# Fitting a nanobody loop to an HdeA/HdeB family protein

A surface that mixes charged and nonpolar side chains poses a double problem: a binder must cover the greasy parts without stripping water from charges it cannot pair. The site on this target, an HdeA/HdeB family protein from Betaproteobacteria, lay mostly on β-strands, with arginine and lysine beside phenylalanine, alanine and valine. All structures and binding outcomes described here were computed, not measured.

Target sequence: MRTLLLAVAACFAFHAHAADEPKKPPVTLDFRLEPGKIHEECMKLAKDQAKRFEWTSDTNIDFNVHYHKGQEAFYPFKANNRKAAKARFVADHADEYCWMWIAKKEPATVRGSIK

Starting nanobody: QVQLVESGGGSVQAGGSLRLSCAASGNVSDILTYGWFRQAPGKEREGVAALNAVDGSTYYADSVKGRFTVSLDNAKNTVYLQMNSLKPEDTALYYCAAADEELLYSFFKPENYDYWGQGTQVTVSA

Predicted complex (target, then binder):
Amino acid sequence: MRTLLLAVAACFAFHAHAADEPKKPPVTLDFRLEPGKIHEECMKLAKDQAKRFEWTSDTNIDFNVHYHKGQEAFYPFKANNRKAAKARFVADHADEYCWMWIAKKEPATVRGSIK
Amino acid sequence: QVQLVESGGGSVQAGGSLRLSCAASGNVSDILTYGWFRQAPGKEREGVAALNAVDGSTYYADSVKGRFTVSLDNAKNTVYLQMNSLKPEDTALYYCAAADEELLYSFFKPENYDYWGQGTQVTVSA
Repeated sequence: MRTLLLAVAACFAFHAHAADEPKKPPVTLDFRLEPGKIHEECMKLAKDQAKRFEWTSDTNIDFNVHYHKGQEAFYPFKANNRKAAKARFVADHADEYCWMWIAKKEPATVRGSIK
Repeated sequence: QVQLVESGGGSVQAGGSLRLSCAASGNVSDILTYGWFRQAPGKEREGVAALNAVDGSTYYADSVKGRFTVSLDNAKNTVYLQMNSLKPEDTALYYCAAADEELLYSFFKPENYDYWGQGTQVTVSA
């Protein structure tokens, strides 16, 4: 009775889960922004977790991928005044990362995915 | 669907220069990232330089920064690696690589590239 229950060796399998976030379903992008408005898609990524994303816009927009440390934002990727991207992002540390689209002076219709 | 062919390798004395070329053919409009990698005997393949074909941004390994320059001639679909001030430790088989995505933080990871050349040898004598 005393020894076998400490074969909670099953707990080390749980350790692997803590290191790798479960794969989430693809995010489908299909939204319209009025001038000056933003759209964000945020997700938690583990260290070395990769996300592929692709988007198009009918007008030029500003775009970034960012994360926060307290009140400060950090921008591993910025793509300003563009109508498209097809990219692969790899998290260099575990954090919550946000994909952000910003309409400029024209409205924008954005379509694509984050996988 | 994309082929890459390197040329311009050879032997040179330390302090010399070489220019490598990588000619791309096939669906070249799909290429969004070019990379140069090298592999010395007994070592792992390592990233040397990368170029974002969308905005022209360039990236270099610390060991070559200031000595090597990557560039793209869109008219010829050819990527160049200008190698100046060569050192014996630059001796390696040099590979051109391409991806159909912009690579963010990951442009020196070989597994993120879709297409590879066969390599061209660079040998730098002391």

Residues are numbered sequentially along each chain, not by an antibody scheme.

The starting nanobody met the target through its CDR3 loop. Its D100, E101 and E102 paired with basic residues, while L104 lay against a cluster of phenylalanines. Each candidate was made from, and compared with, the best design so far, called the reference.

## The acidic stretch of CDR3

The D100E candidate was predicted to bind about as well as the starting design, which remained the reference. Aspartate had formed a salt bridge with target K86, whereas the longer glutamate only grazed it. That bridge therefore seemed to contribute little.

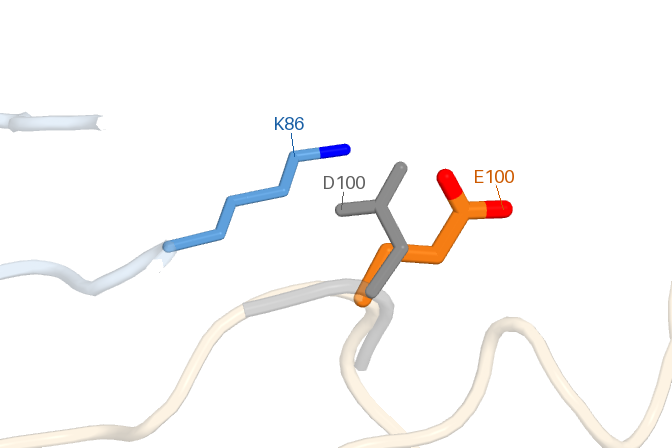
D100E beside target K86, with the old side chain gray, the new one orange and the target residue blue. In every panel, a dashed line is a polar contact in that particular model; some don't hold up in repeat predictions, and the text doesn't count them.

For E101P, the predicted outcome was a large loss of affinity. Glutamate had bridged target R52 and R88 and rested against K86 and A87, but the proline candidate could not be placed reliably. Proline removes the charge and restricts the backbone, and either effect could have been responsible.

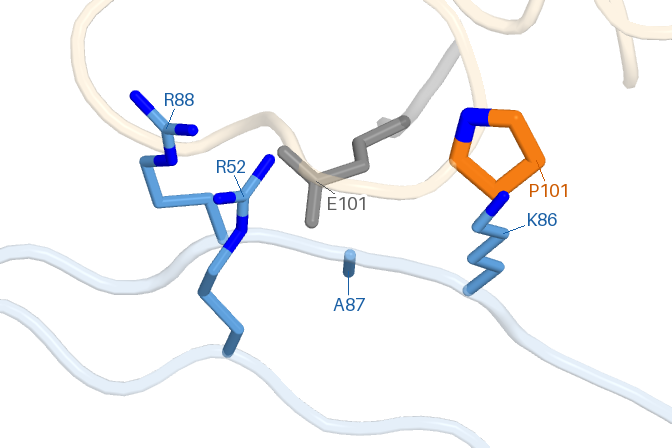
E101P laid onto the earlier pose, with target R52, K86, A87 and R88.

## Around the central target strand

The substitutions V54L/N112W weakened predicted binding. Binder position 54, in CDR2, remained at the fringe of target R82. Binder N112 had hydrogen-bonded to target R88, while tryptophan covered A50, R88 and V90 and made a backbone hydrogen bond to R88. Binder L103 and D114 also gained contacts with that arginine, so the contacts did not explain the decline.

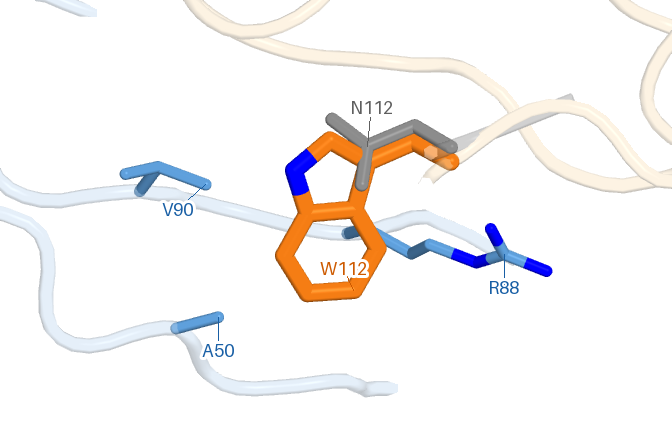
N112W with target A50, R88 and V90.

With E102W/K109F, the modelled interface bound far worse, and no dependable pose emerged. Binder E102 had formed a salt bridge with target R82 and backbone hydrogen bonds with K86 and R88, while binder K109 had paired with target D48. Aromatic rings could replace neither ion pair, although the cost of each substitution could not be separated.

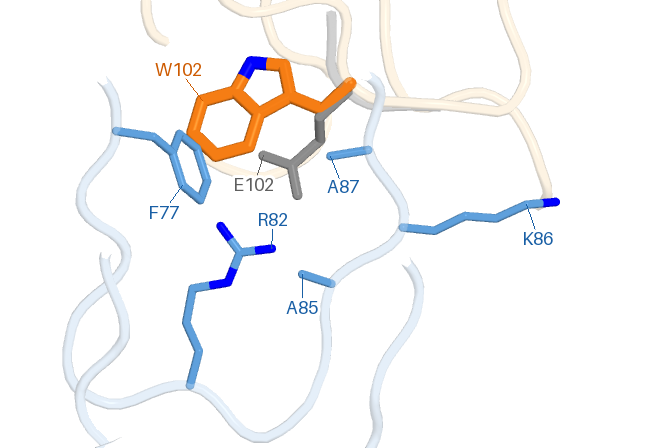
E102W laid onto the earlier pose, with target F77, R82, A85, K86 and A87.

## The phenylalanine cluster and its rim

For L104I, the prediction was a gain of affinity, and this candidate became the reference. Like leucine, isoleucine lay against target F53, F77, A87 and F89. It traded packing against R88 for P76, kept the backbone hydrogen bond to R88 and added one to V90. Its β-branched side chain favors an extended backbone, which may have suited pairing with the target strand.

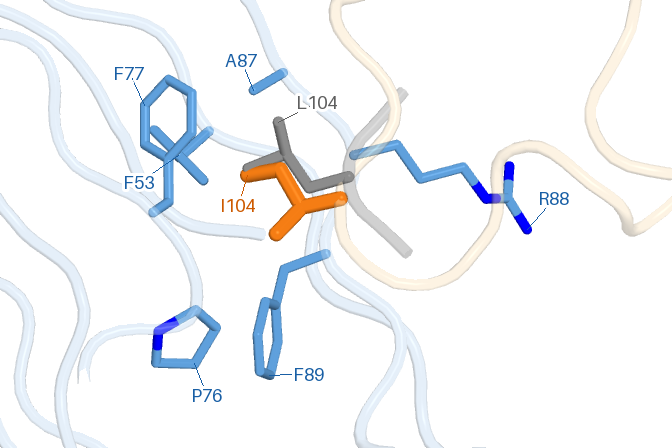
L104I among target F53, P76, F77, A87, R88 and F89.

Introducing L103D/I104M greatly weakened computed binding and left the pose uncertain. Binder L103 had only brushed target R88, whereas I104 had occupied the aromatic cluster. A flexible methionine may have fitted poorly, or another carboxylate may have disturbed the already acidic loop.

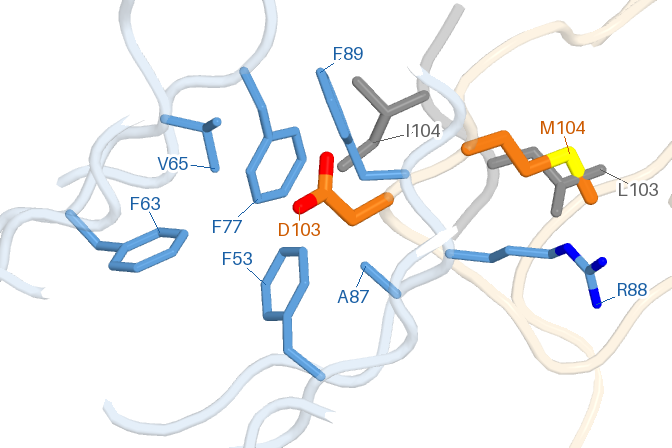
L103D/I104M laid onto the earlier pose, with target F53, F63, V65, F77, A87, R88 and F89.

The V54L/K109R candidate was expected to bind much like the reference and was not retained. Binder position 54 again scarcely reached target R82. Arginine preserved the salt bridge to target D48 and added packing against V90. Elsewhere, binder E101 lost packing against target R88, and binder I104 against target A87, so small gains and losses may have cancelled.

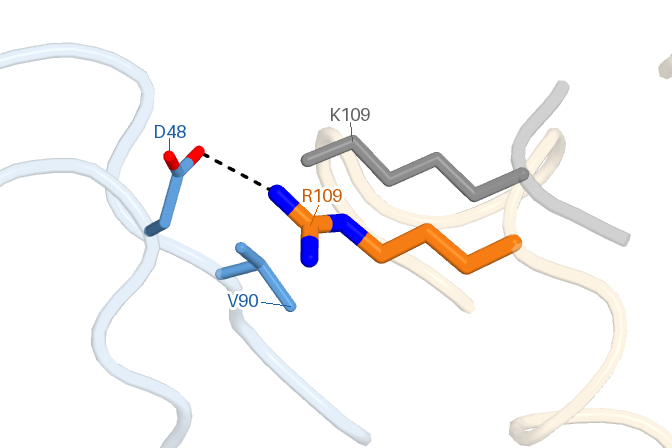
K109R with target D48 and V90.

For D100E/Y105G, the computed result was higher affinity, and both substitutions entered the reference. The bridge from binder position 100 to target K86 was again lost. Tyrosine had rested on target P76, F89 and D92, whereas glycine merely grazed V90, and binder E101 and I104 also shed some packing. Because D100E alone had been neutral, Y105G was the likelier cause. The lost contacts did not explain the gain, but glycine may have relieved strain in the loop.

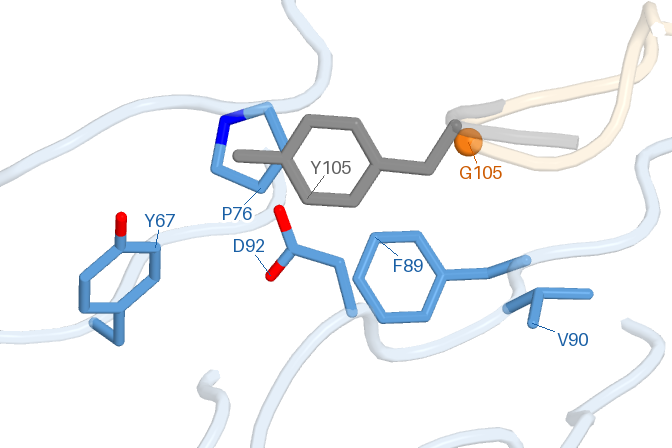
Y105G with target Y67, P76, F89, V90 and D92.

The pair E100Q/I104D sharply reduced predicted binding. Glutamine, like glutamate, hardly touched target K86. Aspartate kept contact with target F89 and hydrogen-bonded to the V90 backbone, but lost F53, F77 and the backbone pairing with R88. Placing a charge against aromatic rings was probably the larger penalty.

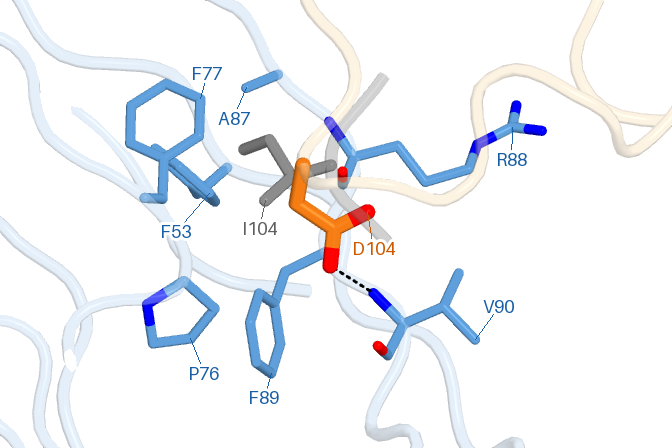
I104D with target F53, P76, F77, A87, R88, F89 and V90.

With the reversion I104L, the interface was predicted to bind worse. Leucine retained the backbone bonds to target R88 and V90, touched the same phenylalanines and added packing against A87 and R88. Neither the V90 bond nor the extent of contact could thus explain the preference for isoleucine, which more plausibly reflected its shape or backbone preference.

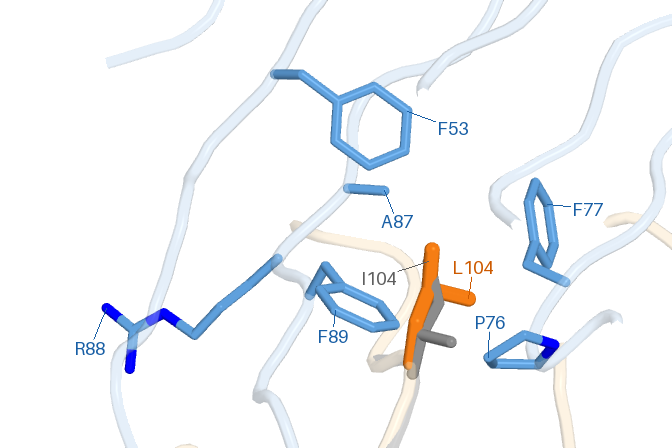
I104L among target F53, P76, F77, A87, R88 and F89.

## Along the paired backbones

For E102S, the predicted outcome was a large drop in affinity. Serine kept the backbone bonds to target K86 and R88 and the packing against F77 and A87, but lost the salt bridge to R82. Binder I104 also exchanged target F53 for P76. Backbone pairing apparently could not compensate for the missing carboxylate.

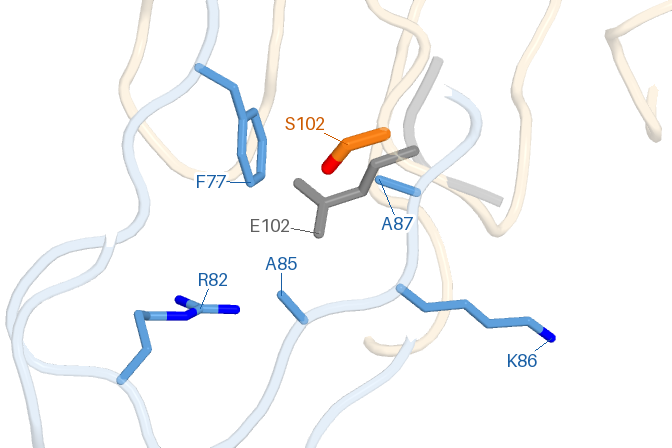
E102S with target F77, R82, A85, K86 and A87.

Together, L32I/G105P/S106T greatly weakened modelled binding. Binder position 32, in CDR1, stayed marginal to target K86. Proline gained contact with target F89, and threonine lay against V90 as serine had. These contacts offered no clear explanation, though proline may have forbidden a backbone shape that the loop needed.

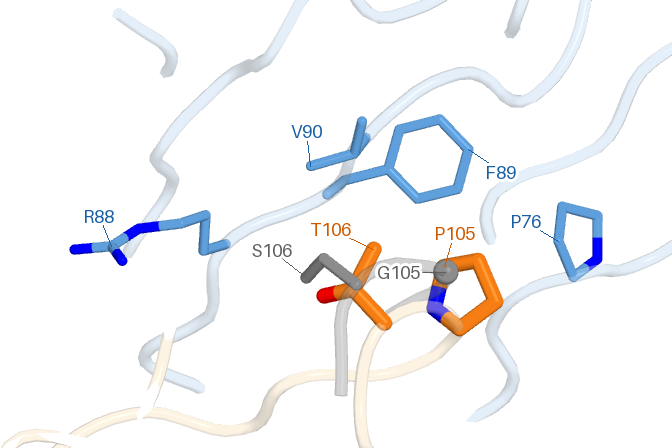
G105P/S106T with target P76, R88, F89 and V90.

The E102K candidate was predicted to bind far worse and had no reliable pose. Lysine put a positive charge where glutamate had paired with target R82, probably turning attraction into repulsion. With the serine result, this pointed to a need for negative charge here.

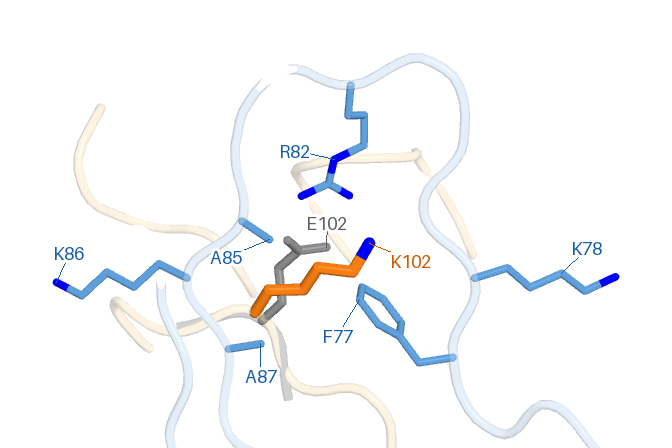
E102K laid onto the earlier pose, with target F77, K78, R82, A85, K86 and A87.

For E101S/L103G, the computed outcome was a severe loss of affinity, again without a trustworthy pose. The substitutions removed the carboxylate that bridged target R52 and R88 and a leucine that by then rested on R88. Loss of charge would also fit the E101P result, but a contribution from glycine could not be excluded.

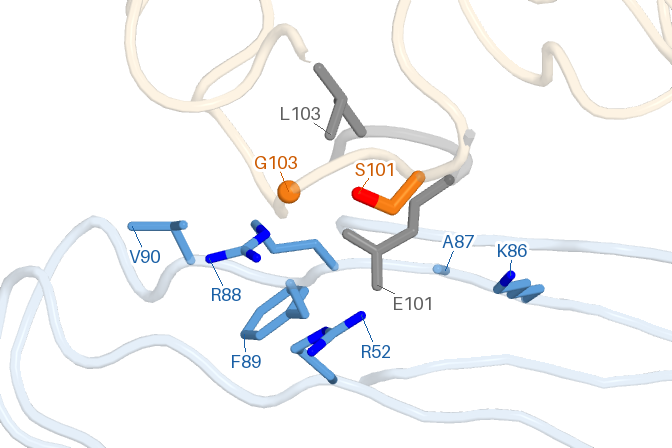
E101S/L103G laid onto the earlier pose, with target R52, K86, A87, R88, F89 and V90.

## The surface around target V90

The combination S106G/E111D/N112W strengthened predicted binding and became the reference. Glycine gave up most of serine's contact with target V90, and binder position 111 made no steady contact before or after. Where asparagine had only skimmed target R88, tryptophan spread across A50, R88 and V90. Similar packing had accompanied a predicted loss in V54L/N112W, so tryptophan could not take sole credit. Its value may have depended on the surrounding loop.

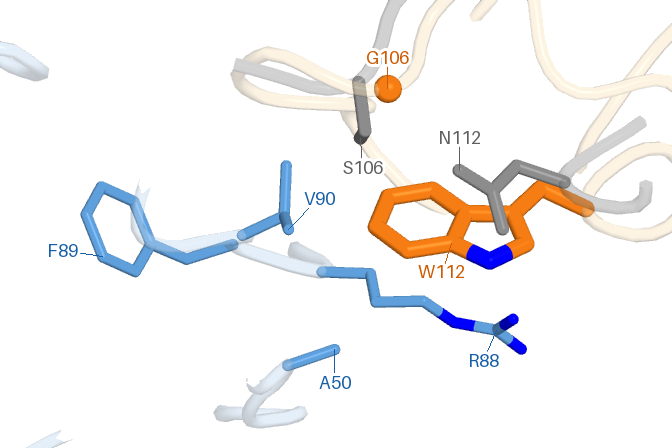
S106G/N112W with target A50, R88, F89 and V90.

## The assembled interface

That candidate was the best overall, carrying D100E/L104I/Y105G/S106G/E111D/N112W. It was predicted to bind far better than the starting nanobody, and its interface was modelled with confidence.

Final nanobody: QVQLVESGGGSVQAGGSLRLSCAASGNVSDILTYGWFRQAPGKEREGVAALNAVDGSTYYADSVKGRFTVSLDNAKNTVYLQMNSLKPEDTALYYCAAAEEELIGGFFKPDWYDYWGQGTQVTVSA

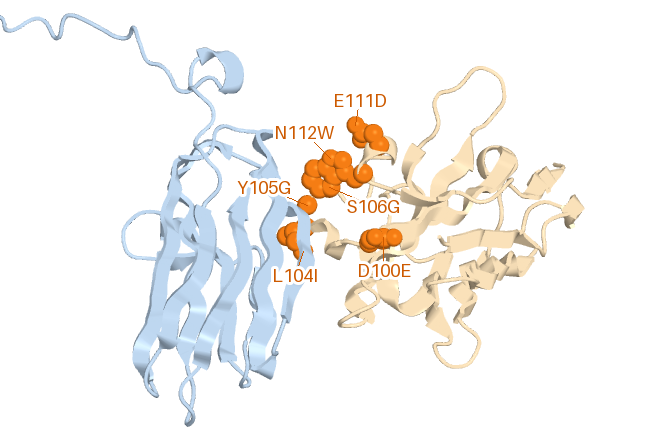
The final complex, with the target pale blue, the binder pale orange and side chains that differ from the start as orange spheres.

The predictions favored a CDR3 that paired its backbone with target K86, R88 and V90, with binder positions 101, 102, 104 and 112 carrying the interface. Glutamate was favored at 101, facing target R52 and R88, and at 102, facing target R82. At 104, isoleucine suited the target phenylalanines better than leucine did. Tryptophan at 112 covered target A50, R88 and V90, but was favored only in a combination that included glycines at binder positions 105 and 106. The salt bridge from binder position 100 appeared dispensable.

The predictions argued against removing either key glutamate or reversing the charge at 102. Less directly, through combined substitutions, they also disfavored aspartate or methionine at 104 and proline at 105. Matched charges and a well-shaped nonpolar side chain were better guides to predicted affinity than added contact alone.